The chemical problem at this site is how to cover exposed hydrophobic side chains that sit among charged and polar ones. The target is an Arm DNA-binding domain-containing protein from Alcaligenaceae, and the surface in question is mostly helical, with leucines, isoleucines and alanines interleaved with acids, bases and amides. The binder is a nanobody, numbered sequentially along its chain rather than by an antibody scheme. All structures and binding effects here come from computation, not measurement.

Target sequence: MARIITPLTDLECRRSKLSDGKARLFDGGGLYLQLNKSGSKIWHLRFKQLNGKDSTISLGPYPDISLANARAQREEIKLLLAQNRDPIVERELLKQAAITPL

Starting nanobody: QVQLQESGGGLVQAGGSLRLSCAASEHKYIPFYEGWFRQAPGKEREFVAAIRLLTGRTYYADSVKGRFTISRDNAKRTQYLQMSSLKPEDTAVYYCAADLRPSRPGYFDGAAYWGQGTQVTVSS

Here is the predicted structure of the unmutated complex.
Amino acid sequence: MARIITPLTDLECRRSKLSDGKARLFDGGGLYLQLNKSGSKIWHLRFKQLNGKDSTISLGPYPDISLANARAQREEIKLLLAQNRDPIVERELLKQAAITPL
Amino acid sequence: QVQLQESGGGLVQAGGSLRLSCAASEHKYIPFYEGWFRQAPGKEREFVAAIRLLTGRTYYADSVKGRFTISRDNAKRTQYLQMSSLKPEDTAVYYCAADLRPSRPGYFDGAAYWGQGTQVTVSS
Repeated sequence: MARIITPLTDLECRRSKLSDGKARLFDGGGLYLQLNKSGSKIWHLRFKQLNGKDSTISLGPYPDISLANARAQREEIKLLLAQNRDPIVERELLKQAAITPL
Repeated sequence: QVQLQESGGGLVQAGGSLRLSCAASEHKYIPFYEGWFRQAPGKEREFVAAIRLLTGRTYYADSVKGRFTISRDNAKRTQYLQMSSLKPEDTAVYYCAADLRPSRPGYFDGAAYWGQGTQVTVSS
């Protein structure tokens, strides 16, 4: 039986705390907000890599990264995967180019 | 801190073409977007084009769609704006920008870094 995930609201992202008994708030499609003991909230996306293995990529902190932005990033990563491009590899290549002297 | 340097501006006749370049300095954070804005005399700065670095997806203002193309060479940390079919109304100072943590997709908000600008003048 498939489990239905109700999409998050911005209010839930803003007000939810680890003390509420949930460490992760799921939006569906692999996107969740990780609630940390420090009070920080970090977006993650679980996805299947091109080799079929499950993986997770961090998208950045809430509220700097809004719910709308996190959802947009989820769709962008899905597009990369559909193009046979590995989002982790793409991010690493950008990081290397950004710190390498010209 | 990201430092941005535009080049390639100048005077061109209507119908002509021009390519702007924007080189970014080394930094430890990767922008979400890089792009171009422009400001004509007496007008507010307006969006021209942007590229989403992770995916390569491009975005354009309606006024330049079909005439301008943004691209990026990741190894050189350089973005380009190829401008074709130029019109006198494209005359402006063009600014390149990098937005590290936008609050909304496709917007360059107050956290963006800006170049100093390069003049493009299109004569009739």

Initially, CDR1 places Ile30 against the target's Leu94 and Lys95, and Phe32 against its Ile65 and Gln73. In CDR2, Arg52 pairs with target Glu76, while Leu54 and Thr55 lie on target Leu80 and its surroundings. Arg101 in CDR3 pairs with target Asp64, and framework residues Asn74 and Arg77 reach the target's C-terminal end. Each mutant is made from, and compared with, the best design so far, which I call the template. Substitutions are always in the nanobody.

Phe32Val versus the template gives the predicted binding advantage to the template. The CDR1 ring rests on target Ile65 and Gln73, and with valine there is no reliable model of the complex. In this setting the shorter side chain may leave too much of that surface uncovered.

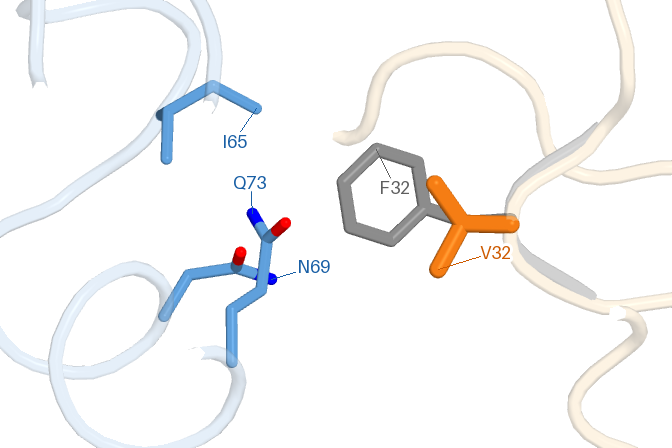
Phe32Val overlaid on the template's pose near Ile65, Asn69 and Gln73, with the old side chain gray, the new one orange and target residues blue. These views use one predicted model apiece and draw its polar contacts as dashes; some don't hold up in repeat predictions, and the text doesn't count them.

In our computational screen, Leu54Ser is predicted to weaken binding. This CDR2 leucine lies against target Leu80, Glu90 and Arg91, and the mutant finds no convincing placement. Serine is small and polar, so it probably cannot replace the leucine's nonpolar surface.

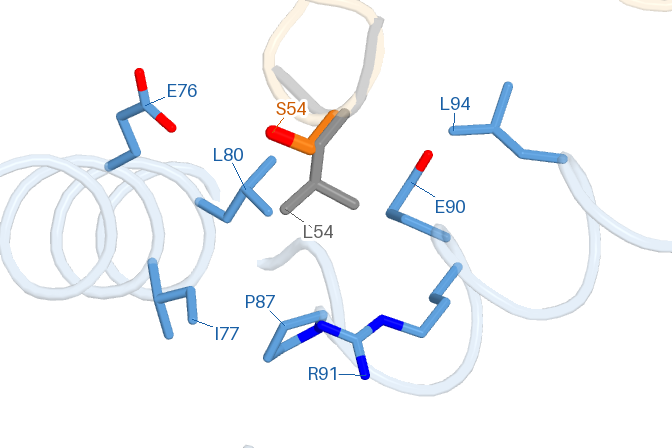
Leu54Ser on the template's pose, with target residues including Leu80, Glu90 and Arg91.

Predicted affinity following Leu53Val+Arg101Ser+Pro105Leu turns out lower. In the template, Leu53 in CDR2 grazes target Leu94, Arg101 forms the salt bridge to Asp64, and Pro105 in CDR3 brushes Ala68, Asn69 and Ala72. Removing the charge is an obvious suspect, but with simultaneous changes and an uncertain pose, the blame cannot be assigned.

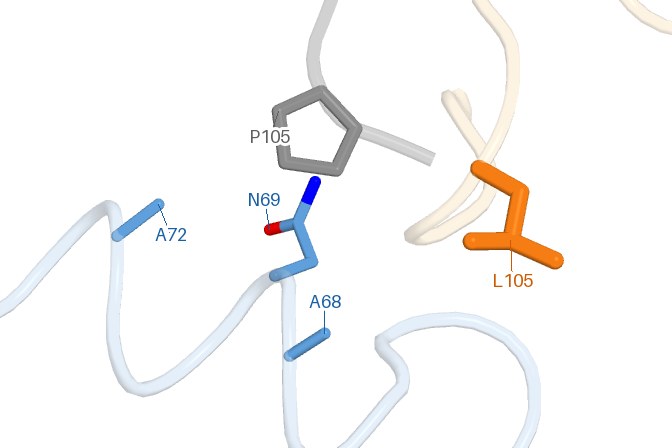
Pro105Leu on the template's pose, beside target Ala68, Asn69 and Ala72.

Upon Pro105Ser, the complex is predicted to form less readily. The mutant has no dependable pose, although the proline makes only glancing contact with target Ala68, Asn69 and Ala72. Proline restricts the backbone, so it may be helping to shape CDR3, a job neither serine nor leucine would do.

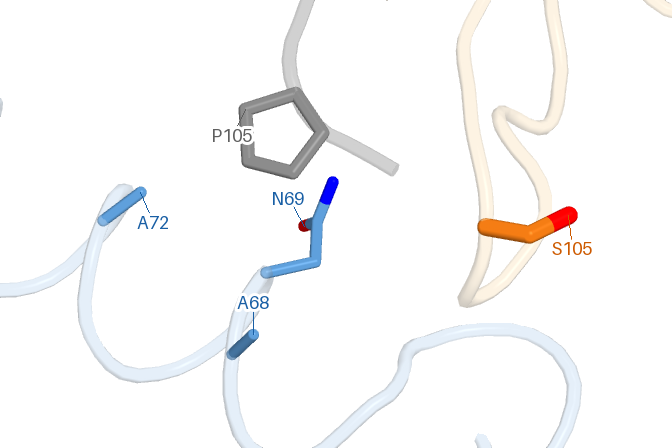
Pro105Ser on the template's pose, beside target Ala68, Asn69 and Ala72.

Swapping in Phe32Tyr+Leu54Ile is expected to leave the nanobody a weaker binder. One substitution adds a hydroxyl to the ring that meets target Ile65 and Gln73, and the other moves a branch point in the side chain that meets Leu80, Glu90 and Arg91. Both look conservative, yet the binding mode becomes uncertain, and either could be responsible.

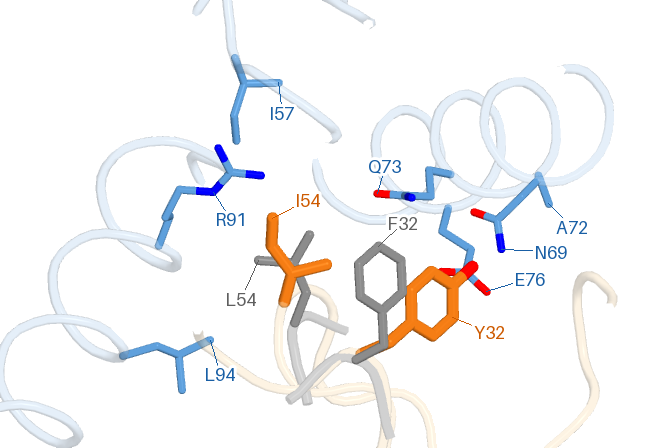
Leu54Ile and Phe32Tyr, with target residues including Gln73, Glu76, Arg91 and Leu94.

With Ile30Met set against the template, the modelled advantage goes to the template. Ile30 sits on target Leu94 and Lys95, and the methionine version cannot be placed with confidence. Methionine is also hydrophobic, but longer and more flexible, which suggests that a compact shape matters here.

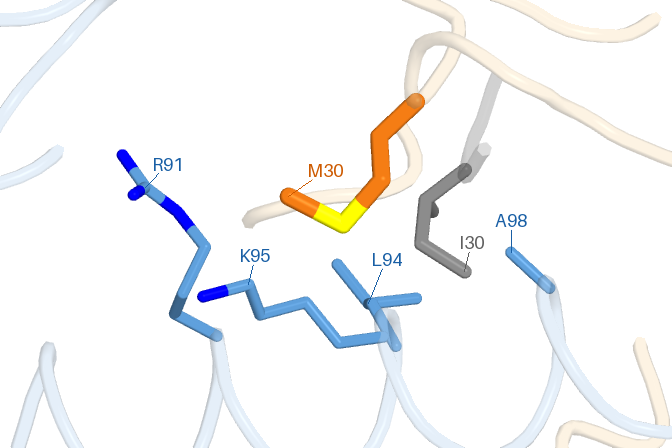
Ile30Met, with target Arg91, Leu94, Lys95 and Ala98.

Our screen predicts that Lys28Met weakens binding. This CDR1 lysine has no lasting contact with the target, yet the mutant lacks a trustworthy pose. The contacts do not explain the result.

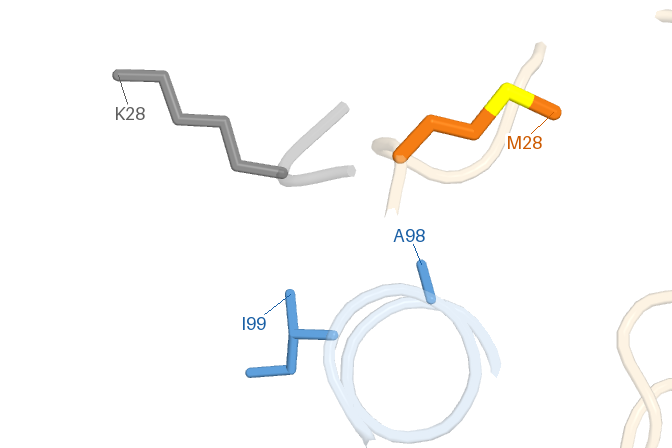
Lys28Met on the template's pose, near target Ala98 and Ile99.

Computed affinity following Arg52Ala turns out much higher. The CDR2 arginine lies along target Glu76 and forms a salt bridge with it, whereas alanine only grazes that residue. Meanwhile the nanobody's Phe32 leaves Ile65 and gains contact with Ala72 and Glu76, and its Leu53 settles onto Leu94. My inference is that the bulky arginine obstructs a closer fit, and that an exposed ion pair, competing with water, does not repay that cost. This mutant becomes the template.

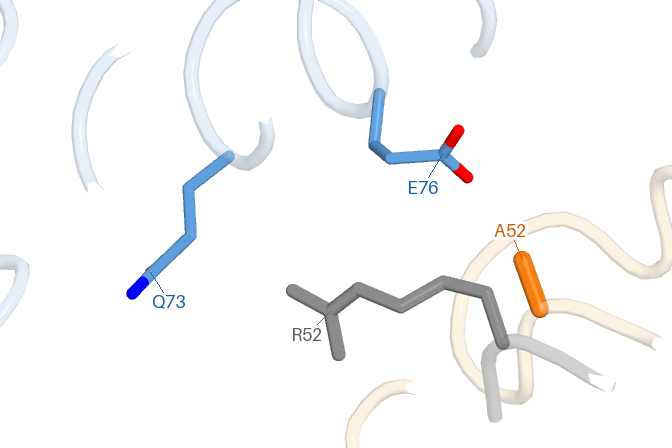
Arg52Ala, with target Gln73 and Glu76.

Upon Phe32Val+Leu53Val+Asp99Asn, the modelled complex forms more readily. Position 32 moves from target Ala72, Gln73 and Glu76 to Ile65, Asn69 and Gln73, while Val53 keeps the contact with Leu94. In CDR3, Asp99 has no persistent partner, but Asn99 hydrogen-bonds to the backbone of target Asp64. A neutral amide can donate a hydrogen bond and plausibly suits that acidic neighborhood better.

Elsewhere, the nanobody's Tyr29 gains target Gly60 and Pro61, and Ile30 trades Ala98 for Arg91. Hydrogen bonds from Thr55 to target Arg85 and from Arg101 to the Asp64 backbone disappear. No single substitution can claim the gain, and since Phe32Val alone fares worse in the starting design, its effect may depend on its companions. All three are carried forward in the new template.

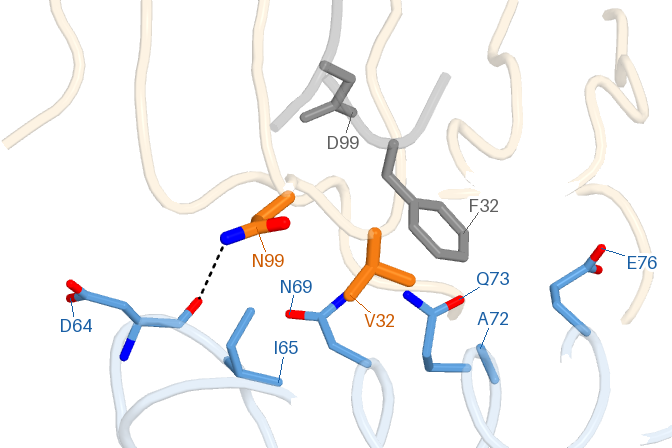
Phe32Val and Asp99Asn, with target residues including Asp64, Ile65, Asn69 and Gln73.

Swapping in Val32Leu+Ser103Pro leaves a much weaker predicted binder. Leucine keeps target Asn69 and Gln73 but exchanges Ile65 for Ala72, and Pro103 in CDR3 brushes Ala68 where serine has no regular contact. The nanobody also loses Leu54's contact with Gln73 and Tyr113's hydrogen bond to Asp64. A different shape at 32 or a stiffened CDR3 could each be shifting the fit.

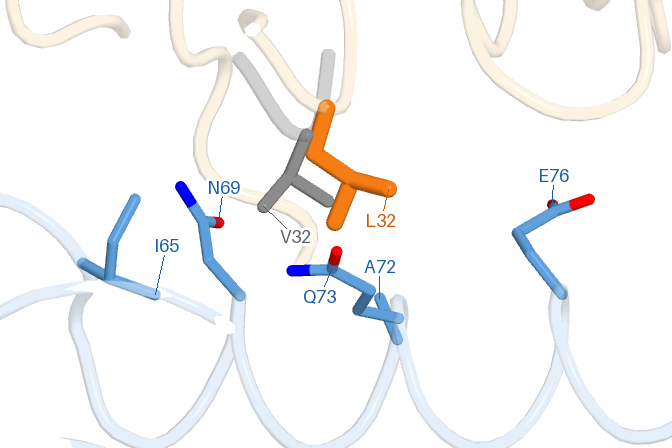
Val32Leu, with target Ile65, Asn69, Ala72, Gln73 and Glu76.

Tyr59Phe+Tyr113Phe versus the template gives the predicted advantage to the mutant. Each substitution removes a hydroxyl. Position 59 in CDR2 loses its faint contact with target Glu76, and position 113 in CDR3 now rests against Asp64 instead of hydrogen-bonding to it. That bond is evidently dispensable in this context, though the contacts do not show why the pair helps or which member matters. Both substitutions join the template.

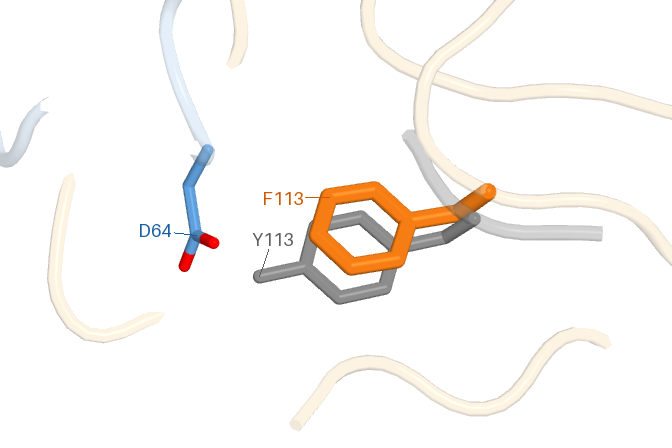
Tyr113Phe, next to target Asp64.

In the screen, Arg57Gly is predicted to weaken binding greatly. In the current template, this CDR2 arginine forms a salt bridge with target Glu76 and lies against Leu79. Glycine does neither, and the nanobody's Tyr29 also loses contact with Asp64. Arginine seems to suit this spot by offering both a charged tip and a nonpolar stem, although glycine may also loosen the loop. Compare Arg52: removing an arginine paired with the same glutamate can have opposite effects, depending on position.

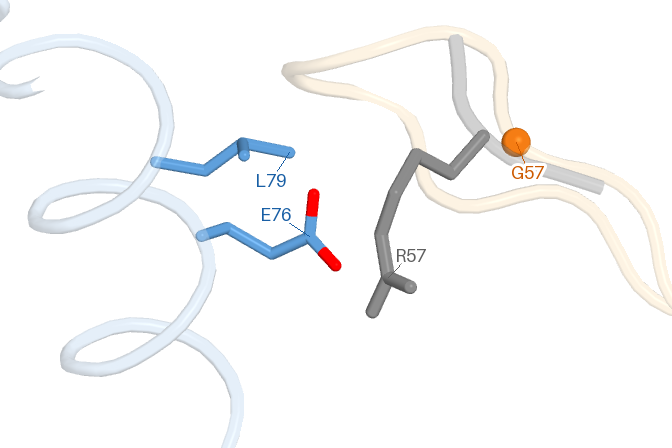
Arg57Gly, with target Glu76 and Leu79.

Expected affinity following Val32Thr turns out lower. Valine in this template sits against target Asn69, Ala72 and Gln73. Threonine keeps that packing and adds hydrogen bonds to Gln73 and the Asn69 backbone. The side chains are nearly the same shape, so the likely explanation is that the new bonds do not repay stripping water from a hydroxyl and losing a methyl group.

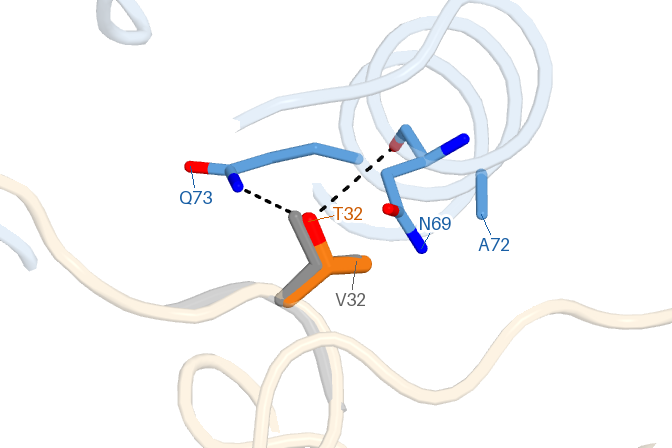
Val32Thr, with target Asn69, Ala72 and Gln73.

Upon Leu54Lys, the complex is predicted to form far less readily. Leu54 now nestles against target Glu76, Ile77 and Leu80, and lysine yields no credible pose. Despite the nearby acid, a charged group is probably a poor match for those aliphatic side chains. Together with the serine result, this points to a need for hydrophobic bulk.

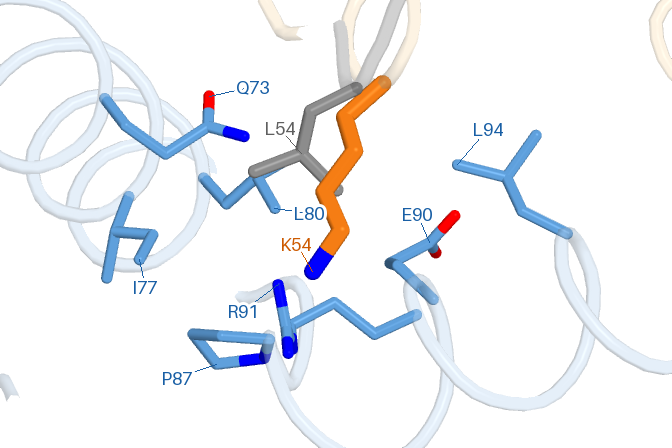
Leu54Lys on the template's pose, with target residues including Ile77, Leu80, Glu90 and Arg91.

Swapping in Val32Ala+Tyr33Ser is expected to make a much weaker binder. Alanine retains only target Gln73, and Ser33 merely grazes Asn69 where the tyrosine covers Ala72. The nanobody's Tyr29 comes off Asp64 and Ile65, Leu54 exchanges Glu76 for Glu90, and Pro102 picks up Asn69. Shrinking adjacent CDR1 residues probably takes too much cover off this helix, though their shares cannot be separated.

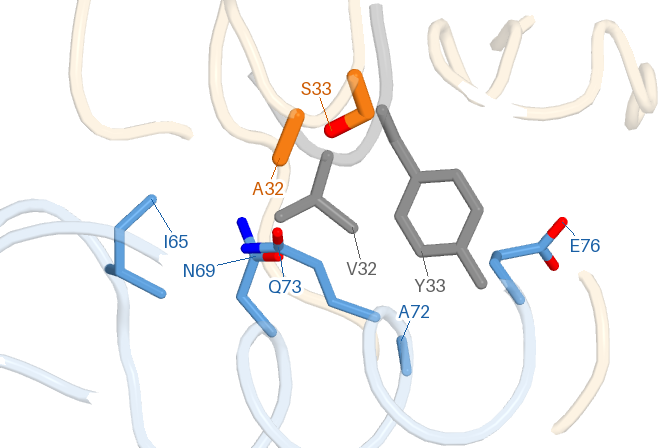
Val32Ala and Tyr33Ser, with target Ile65, Asn69, Ala72, Gln73 and Glu76.

Comparing Glu26Ser+Thr55Asp+Ala112Gln with the template, the computed advantage lies heavily with the template. Glu26 in CDR1 has no stable contact, and Ala112 in CDR3 only skims target Asp64. Thr55, however, hydrogen-bonds to Glu76 and packs against it, Leu79 and Leu80. An aspartate there would put like charges together beside a hydrophobic patch. That is a plausible cause, but it is not isolated, and the mutant's placement is unresolved.

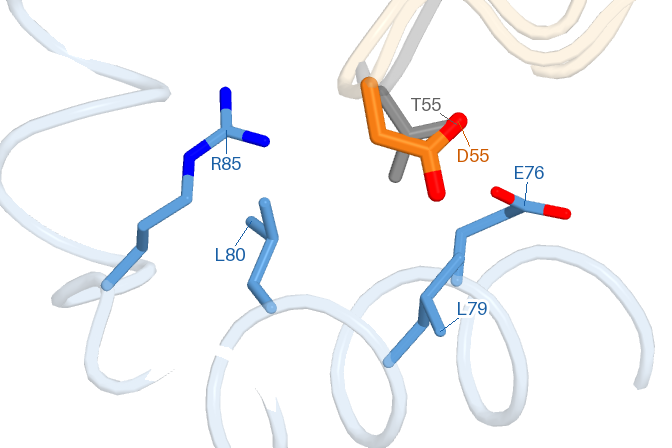
Thr55Asp on the template's pose, with target Glu76, Leu79, Leu80 and Arg85.

Our screen has Glu26Ser+Tyr33Lys weakening predicted binding. Position 26 stays clear of the target with either residue, while Lys33 gives up the tyrosine's packing on Ala72 for a salt bridge to Glu76. The ion pair may be worth less than the ring it replaces, though an indirect effect of Glu26Ser cannot be excluded.

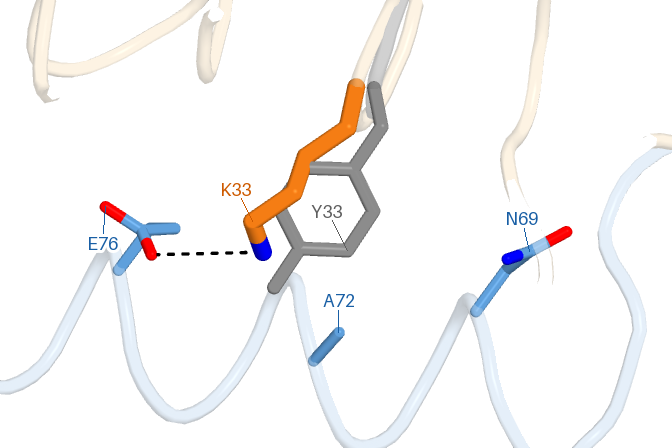
Tyr33Lys, with target Asn69, Ala72 and Glu76.

Modelled affinity following Ile30Glu+Val32Gln+Leu100His turns out far lower. In the template, Ile30 lies on target Arg91, Leu94 and Lys95, Val32 on Asn69, Ala72 and Gln73, and the backbone of Leu100 in CDR3 hydrogen-bonds to Asn69. No well-defined complex emerges for the mutant. Making all these aliphatic residues polar probably sacrifices packing, and the basic residues near Glu30 do not rescue it.

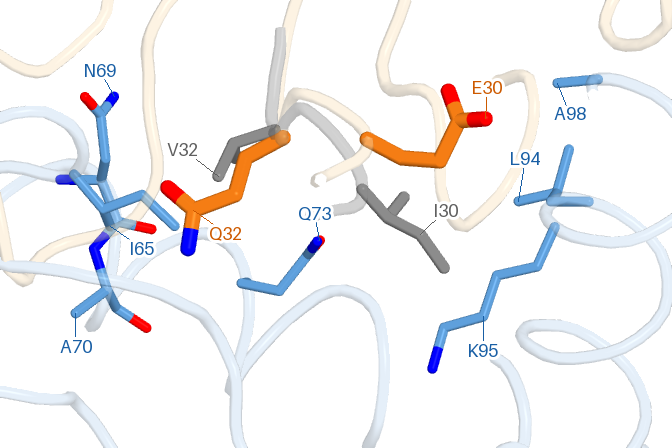
Ile30Glu and Val32Gln on the template's pose, with target residues including Asn69, Gln73, Leu94 and Lys95.

The best design overall is the start plus Phe32Val+Arg52Ala+Leu53Val+Tyr59Phe+Asp99Asn+Tyr113Phe. It is predicted to bind far better than the start, with a confidently modelled interface.

Final nanobody: QVQLQESGGGLVQAGGSLRLSCAASEHKYIPVYEGWFRQAPGKEREFVAAIAVLTGRTFYADSVKGRFTISRDNAKRTQYLQMSSLKPEDTAVYYCAANLRPSRPGYFDGAAFWGQGTQVTVSS

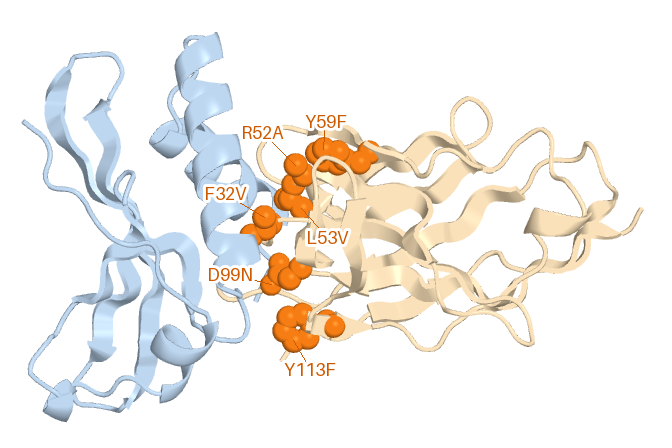
The whole final complex, with the target pale blue, the nanobody pale orange and side chains that differ from the start as orange spheres.

What the predictions favor against this target is close, mostly nonpolar packing with well-placed polar groups. Around target Glu76, Ile77, Leu79 and Leu80, that means a small residue at nanobody position 52, leucine at 54 and arginine at 57, alongside a threonine at 55 that both packs and hydrogen-bonds. Over target Asn69, Ala72 and Gln73, they favor valine at 32, once the accompanying substitutions are present, with a tyrosine ring at 33. The target's Arg91, Leu94 and Lys95 suit a compact hydrophobe, isoleucine, at 30. Near target Asp64, the best model uses the neutral side chains of Tyr29, Asn99 and Phe113, though none is tested alone.

The predictions argue against small polar or charged residues at 54, against trimming 32 and 33 together, and probably against an acid at 55. They also warn against choosing a substitution merely because it adds a hydrogen bond or salt bridge: the mutants carrying Thr32 and Lys33 gain such interactions and are still predicted to bind more weakly.